Reading a minibinder interface on pyridoxamine 5'-phosphate oxidase

The site on this Palleronia aestuarii protein poses a mixed chemical problem. Hydrophobic side chains on its strands lie beside a glycine-containing loop and a short helical stretch of alternating charge. A binder has to cover the greasy surface while giving partners to the polar groups around it. All the complexes here are models, and the binding outcomes are predicted from them, with nothing measured.

Target sequence: MDAVDDAAHPWRSPVLATTGLDGGAEARLVVLREACRDRAVIGAQTDLASPKVAELRAEPRATFLFWDPQTQVQLRARVDMKVIAGTELNAVWAAMPEVARLNYGNRPAPGTPIETPEDHDRTADRERFAVLTGHVVSLDVVDLSLDPHLRAVFDRGDGFQGKWLAP

Starting binder, 88 residues: MSDSSSDVKLARLRVRLFGPAPTEEEIERAERIAAEDPAEGREILANYLMRASAARALGEDVSPREARLIRQAERAGLPPEEIERLTR

Structure prediction before any mutation:
Amino acid sequence: MDAVDDAAHPWRSPVLATTGLDGGAEARLVVLREACRDRAVIGAQTDLASPKVAELRAEPRATFLFWDPQTQVQLRARVDMKVIAGTELNAVWAAMPEVARLNYGNRPAPGTPIETPEDHDRTADRERFAVLTGHVVSLDVVDLSLDPHLRAVFDRGDGFQGKWLAP
Amino acid sequence: MSDSSSDVKLARLRVRLFGPAPTEEEIERAERIAAEDPAEGREILANYLMRASAARALGEDVSPREARLIRQAERAGLPPEEIERLTR
Repeated sequence: MDAVDDAAHPWRSPVLATTGLDGGAEARLVVLREACRDRAVIGAQTDLASPKVAELRAEPRATFLFWDPQTQVQLRARVDMKVIAGTELNAVWAAMPEVARLNYGNRPAPGTPIETPEDHDRTADRERFAVLTGHVVSLDVVDLSLDPHLRAVFDRGDGFQGKWLAP
Repeated sequence: MSDSSSDVKLARLRVRLFGPAPTEEEIERAERIAAEDPAEGREILANYLMRASAARALGEDVSPREARLIRQAERAGLPPEEIERLTR
């Protein structure tokens, strides 16, 4: 929750793991833009042309991995992801600073081969703006700072009551 | 001693992940949400019941808020067996 408002927070940039279109595992860092503990929702913003969007549309089950090296706590959040795009995002887009809008619309599209590192142009393209909304199915916590290590899982199916797991 | 200590540790983790017992203001807001969108309201109220239960396990007196949450959850259509599980 606090990670959304603190750019330096280690959980600000979790790893998002998805199922690749060829069935292989895919992963990359994303920037956390929303975390709602009341609804157990994790949100990020992305370019609609990004490969991760196609992957999530084909297989919405995904995992956010958070690591805090100072506390030595790992959190894995399994989510059912939804990709939101189109006119319902007009208000969010309009409220966004102009500089931030340049993150959505890069040319060529993310992942396209280029000859040199500079062979791309940032453009603000409303049609490229997408929101990823992850509804948390389970949270798996490992605390490596203790001896013995602690591990627990909190499943939505039991109301996130929690149970211990072997670490 | 092992079961009680284990329950307290688990309750602490729930508070770290989901936060403390909801305030009266948060409960009132959840009531308004449930009136407009019962499915969303049920989800939030289930979360609030779990958080209140965790706070109680840590020694907080949540009785009035928990009773209110139970009534709201019933009104919003949360199954009785789910409410019972969440308030253990």

The binder starts with helix 1 lying across the target's Leu75, Leu139, Val141, Phe154 and Trp164. Helix 3 faces the target's Arg37, Asp38, Arg39 and Arg156, and helix 5 reaches the loop around Gly159 and Gln161. Each mutant is built on, and compared with, the best design so far, which we call the template.

1. Next to the template, the phenylalanine 18 to valine mutant is predicted to bind worse. On helix 1, the binder's Phe18 rests against the target's Leu139 and Phe160, whereas valine reaches only Phe160. The binder shifts, and its Arg14 trades hydrogen bonds with the target's Gln161 for bonds to the backbone of Gly159 and Phe160. The large ring probably helps seat the helix, and it stays.

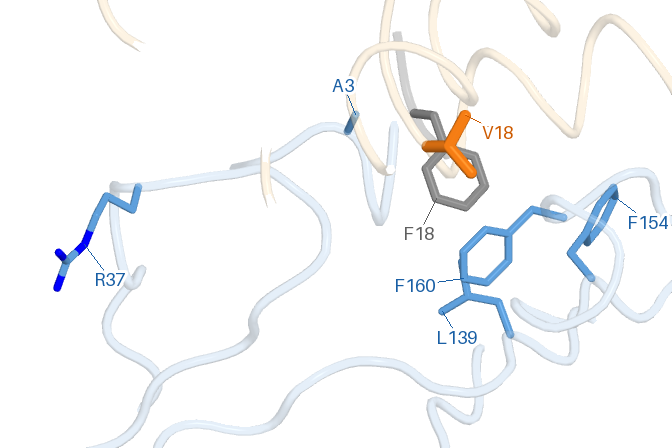
Phenylalanine 18 to valine near the target's Leu139, Phe154 and Phe160, with the old side chain gray, the new one orange and target residues blue. Dashes in these pictures mark polar contacts in a single prediction; the description keeps to bonds found in a majority of the models.

2. Swapping leucine 10 to arginine gives about the same predicted affinity. This helix 1 leucine touches the target's Phe154, Gly162 and Trp164. Arginine keeps Phe154 and Gly162, presumably through its aliphatic stem, but gives up Trp164. Binder hydrogen bonds from Arg14 and Arg85 to the target's Gln161 also go, at no evident cost. The template keeps leucine.

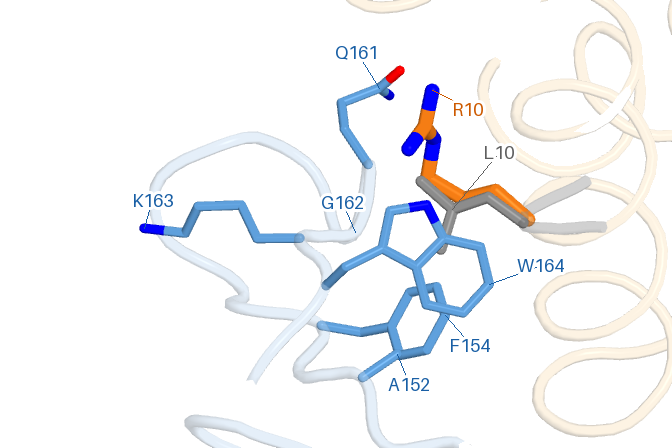
Leucine 10 to arginine, with the target's Phe154, Gly162 and Trp164.

3. Changing glycine 19 to threonine seems to diminish predicted affinity severely. The glycine sits in the loop after helix 1, just grazing the target's Arg37. The mutant cannot be placed reliably on the target, so we have no new contacts to read. A branched side chain may crowd this spot or resist a backbone conformation that glycine adopts easily. Glycine stays.

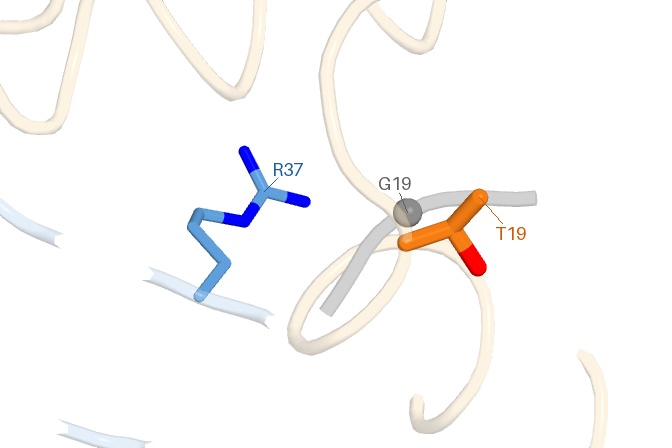
Glycine 19 to threonine, with the target's Arg37.

4. Against the template, the arginine 14 to lysine mutant is predicted to bind better. Both side chains reach from helix 1 to the target's Phe154 and Gln161 and hydrogen-bond to the Gln161 backbone. Lysine loses the bond to that glutamine's side chain, and the backbone of the binder's Arg85 lets go of Gln161 too. The contacts do not explain the gain, though a slimmer cationic tip may fit more comfortably. Lys14 enters the template.

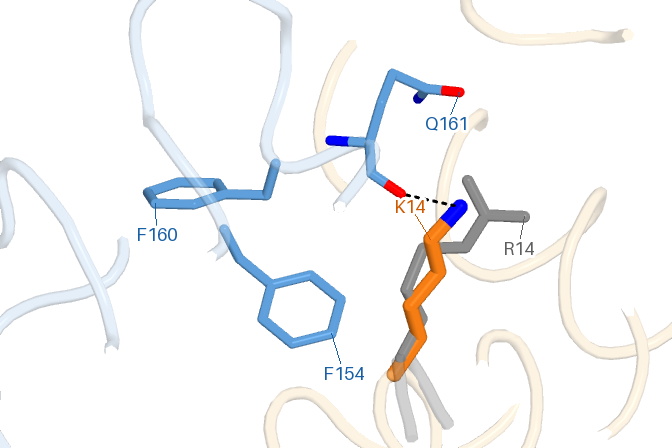
Arginine 14 to lysine, with the target's Phe154, Phe160 and Gln161.

5. Pairing leucine 10 to tyrosine with glutamate 40 to tyrosine brings a large loss of predicted affinity. In the template, the binder's Leu10 lies against the target's Phe154, Gly162 and Trp164, while Glu40 on helix 3 forms a salt bridge with the target's Arg39. The mutant has no trustworthy bound arrangement. A rigid ring might fit poorly where flexible arginine is tolerated, or the missing acid might matter. We cannot separate the swaps, and both are dropped.

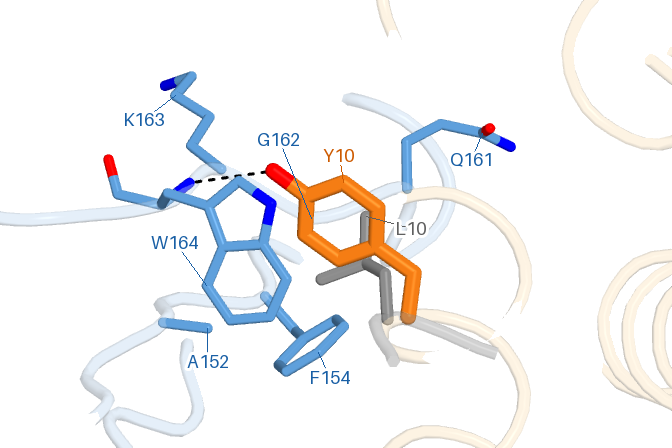
Leucine 10 to tyrosine, with the target's Phe154, Gly162 and Trp164.

6. Glutamate 43 to arginine, together with arginine 88 to glycine, seems to diminish predicted affinity. Glu43 on helix 3 pairs with the target's Arg156, and arginine there finds no lasting partner. The binder's last residue has no stable contact in either form. A positive charge facing Arg156 is the likelier culprit, though the swap is not isolated. Neither is kept.

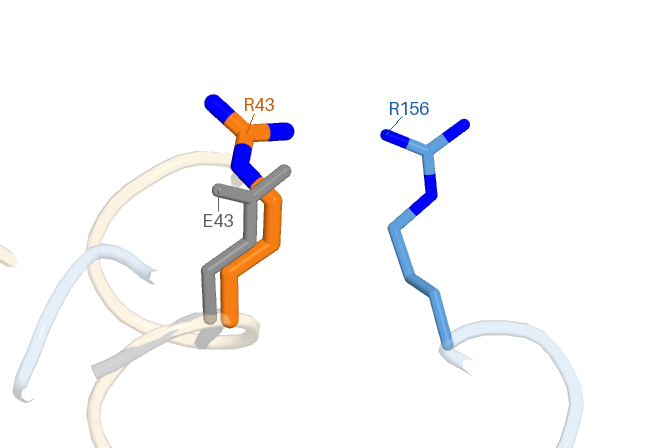
Glutamate 43 to arginine, with the target's Arg156.

7. The asparagine 47 to lysine mutant is expected to bind worse than the template. From helix 3, asparagine hydrogen-bonds to the backbone of the target's Arg37 and rests against Asp38. Lysine bonds to the Asp38 backbone instead and extends to Arg39 and Phe160. Meanwhile the binder's Glu43 loses the target's Arg156, and its Ile44 loses Asp38. The long cation apparently unsettles its neighbors, so asparagine stays.

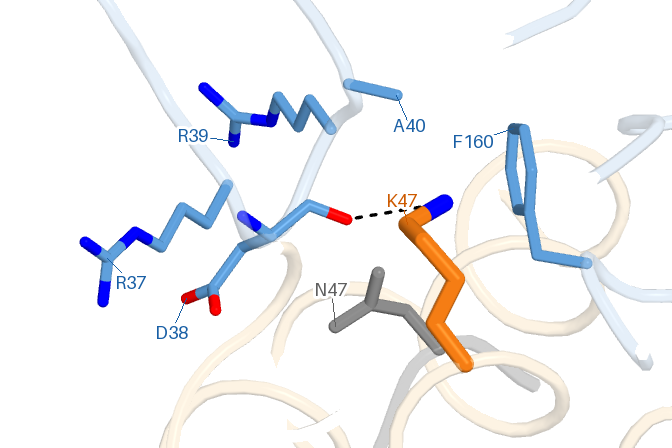
Asparagine 47 to lysine, with the target's Arg37, Asp38, Arg39 and Phe160.

8. Swapping arginine 88 to valine yields roughly equal predicted affinity. Neither side chain at the binder's C terminus holds on to the target. Elsewhere, Arg29 on helix 2 loses its salt bridge to the target's Asp38, which suggests that this pairing contributes little. The template is unchanged.

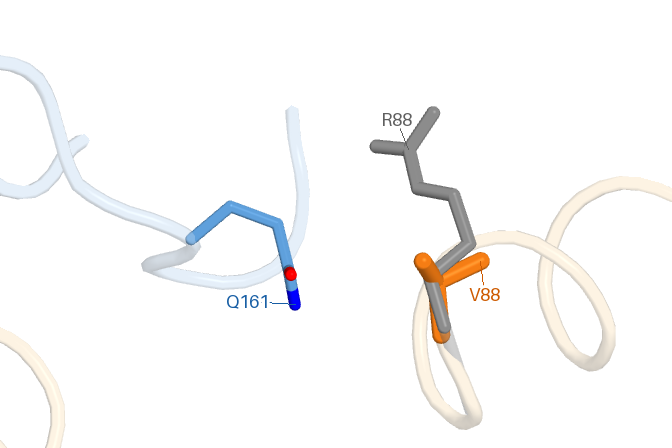
Arginine 88 to valine, with the target's Gln161.

9. Changing arginine 16 to glutamine seems to leave predicted affinity intact. This helix 1 arginine only brushes the target's Thr71, Val73 and Asp143, and glutamine makes no persistent contact. The bridge from the binder's Arg29 to the target's Asp38 again disappears. Both interactions look peripheral, and the template retains Arg16.

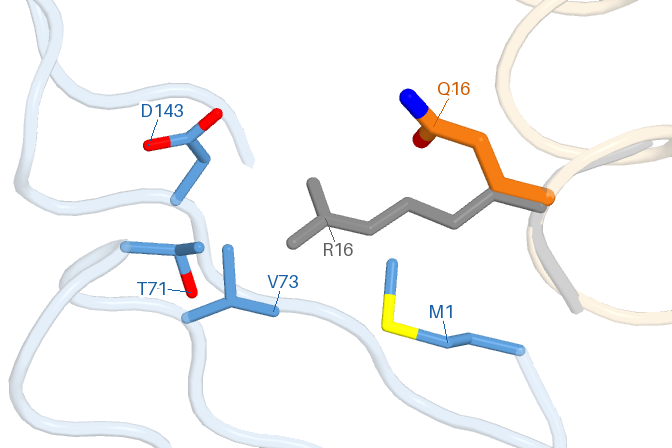
Arginine 16 to glutamine, with the target's Thr71, Val73 and Asp143.

10. Next to the template, the mutant combining leucine 17 to phenylalanine and leucine 86 to lysine is predicted to bind worse. Leu17 on helix 1 nestles among the target's Leu75, Leu139, Val141 and Phe154. The ring gains Trp11 but loses Phe154. On helix 5, Leu86 lies against the target's Gly159, while lysine only skims that loop. Either altered fit could be responsible, and both leucines stay.

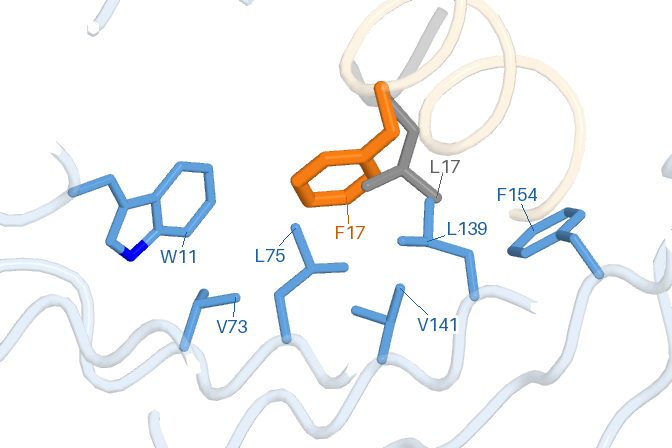
Leucine 17 to phenylalanine, with the target's Trp11, Leu75, Leu139, Val141 and Phe154.

11. Combining serine 6 to proline with glutamate 40 to aspartate gives a predicted affinity gain. Near the start of helix 1, serine's hydrogen bond to the target's Trp164 gives way to a nonpolar contact from proline, whose ring suits both an indole surface and a helix's first turn. Aspartate keeps the salt bridge to the target's Arg39 with a shorter side chain and less nonpolar contact. The binder's Arg29 releases the target's Asp38. Neither swap can take the credit alone, and both enter the template.

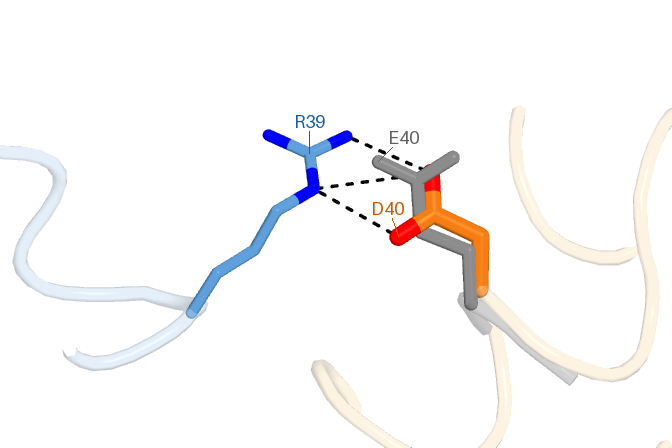
Glutamate 40 to aspartate, with the target's Arg39.

12. Arginine 51 to glutamine, alongside leucine 86 to phenylalanine, seems to lower predicted affinity. Arg51 on helix 3 bridges to the target's Asp38 while sitting close to the like-charged Arg37. Glutamine hydrogen-bonds to Arg37 but forfeits the bridge. Phenylalanine touches the target's Gly159 just as leucine does, and the binder's Leu13 and Pro20 gain contacts with the target's Val141 and Arg37, respectively. The bridge may outweigh these additions, although the bulkier residue 86 could also be at fault. Both swaps are set aside.

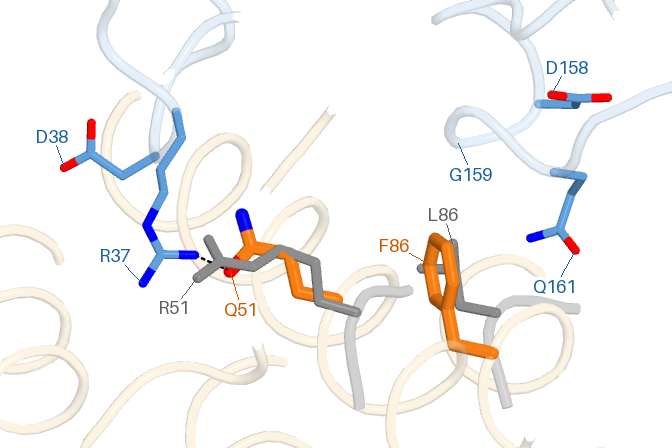
Leucine 86 to phenylalanine and arginine 51 to glutamine, with the target's Arg37, Asp38 and Gly159.

13. Compared with the template, the mutant carrying arginine 16 to lysine and aspartate 40 to glutamate is predicted to bind worse. The binder's Arg16 now brushes the target's Val73 and the stretch from Asp2 to Asp5, and lysine loses these light contacts. Glutamate still bridges to the target's Arg39, so the contacts say little about the loss. Since glutamine at 16 is tolerated in an earlier template, the result hints at a preference for the shorter acid at 40, without isolating it. Arg16 and Asp40 remain.

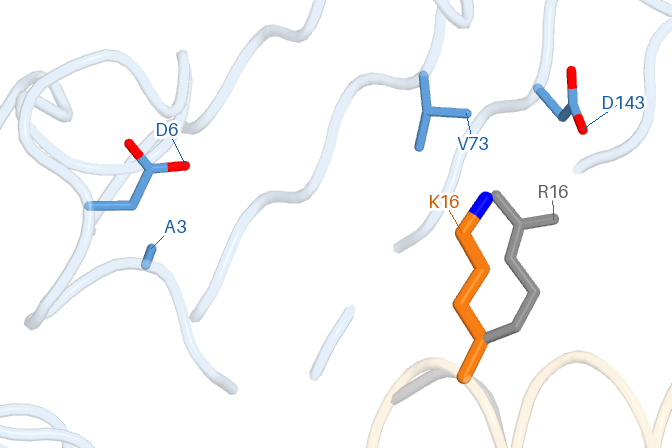
Arginine 16 to lysine, with the target's Ala3, Val73 and Asp143.

14. Methionine 1 to isoleucine plus glutamate 43 to methionine leaves predicted affinity about level. The binder's first residue stays clear of the target either way. Glu43 bonds to the target's His135 and Arg156, while methionine abandons both and leans against Arg39. The salt bridge thus looks replaceable, and the trouble in mutant 6 more plausibly comes from charge reversal. The template is unchanged.

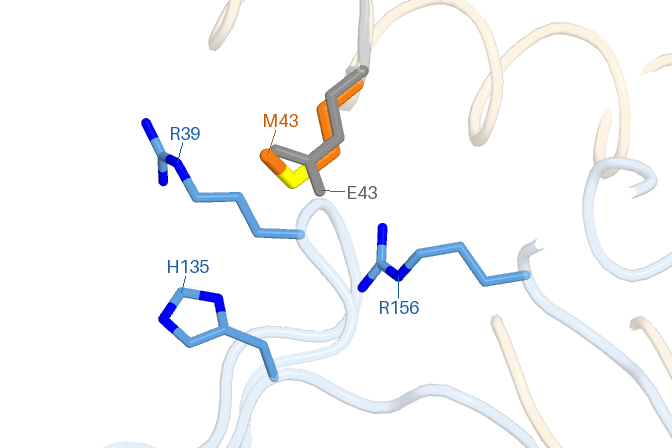
Glutamate 43 to methionine, with the target's Arg39, His135 and Arg156.

15. Swapping arginine 85 to valine seems to leave predicted affinity essentially intact. On helix 5, arginine makes only glancing contact with the target's Asp158 and Gln161, whereas valine settles against Gln161. A small patch at the rim apparently adds little, and arginine stays.

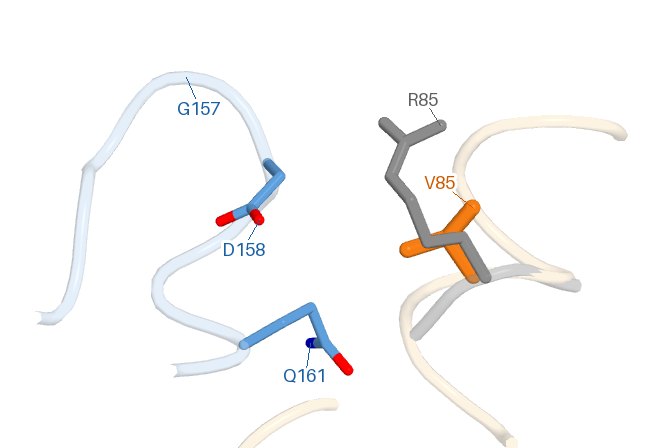
Arginine 85 to valine, with the target's Asp158 and Gln161.

The best design is mutant 11, which differs from the start by Pro6, Lys14 and Asp40. It is predicted to bind far better than the starting binder, and its interface is modeled with confidence.

Final binder: MSDSSPDVKLARLKVRLFGPAPTEEEIERAERIAAEDPADGREILANYLMRASAARALGEDVSPREARLIRQAERAGLPPEEIERLTR

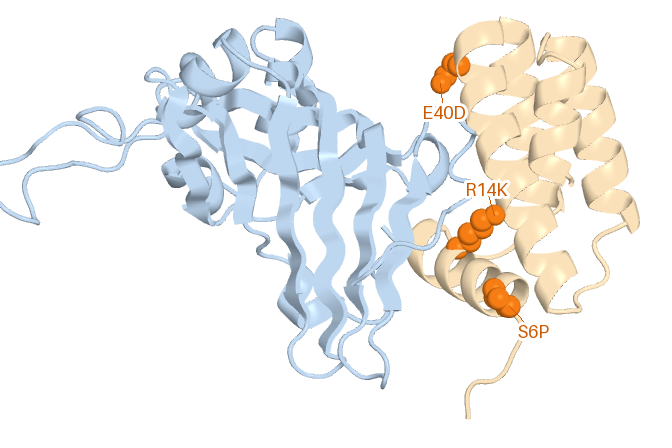
The final complex, with the target pale blue, the binder pale orange and the side chains that differ from the start as orange spheres.

For this target, the predictions favor a largely nonpolar face on the binder's helix 1. Pro6, Lys9, Leu10 and Leu13 cover the target's Trp164, Leu17 fits among Leu75, Leu139, Val141 and Phe154, and a large ring at 18 reaches Leu139 and Phe160. Lysine is preferred to arginine at 14, beside the target's Gln161, and glycine to threonine at 19.

On helix 3, the predictions favor an acid at 40, probably aspartate, facing the target's Arg39. The binder's Ile44, Asn47, Tyr48 and Arg51 surround the target's Asp38, and position 43 accepts glutamate or methionine. On helix 5, Leu86 is the safest choice against the target's Gly159, while the termini and position 85 appear permissive. Avoid valine at 18, threonine at 19 and lysine at 47. On the weaker evidence of paired swaps, be wary of rings at 10, 17 and 40, a positive charge at 43, and losing the arginine at 51.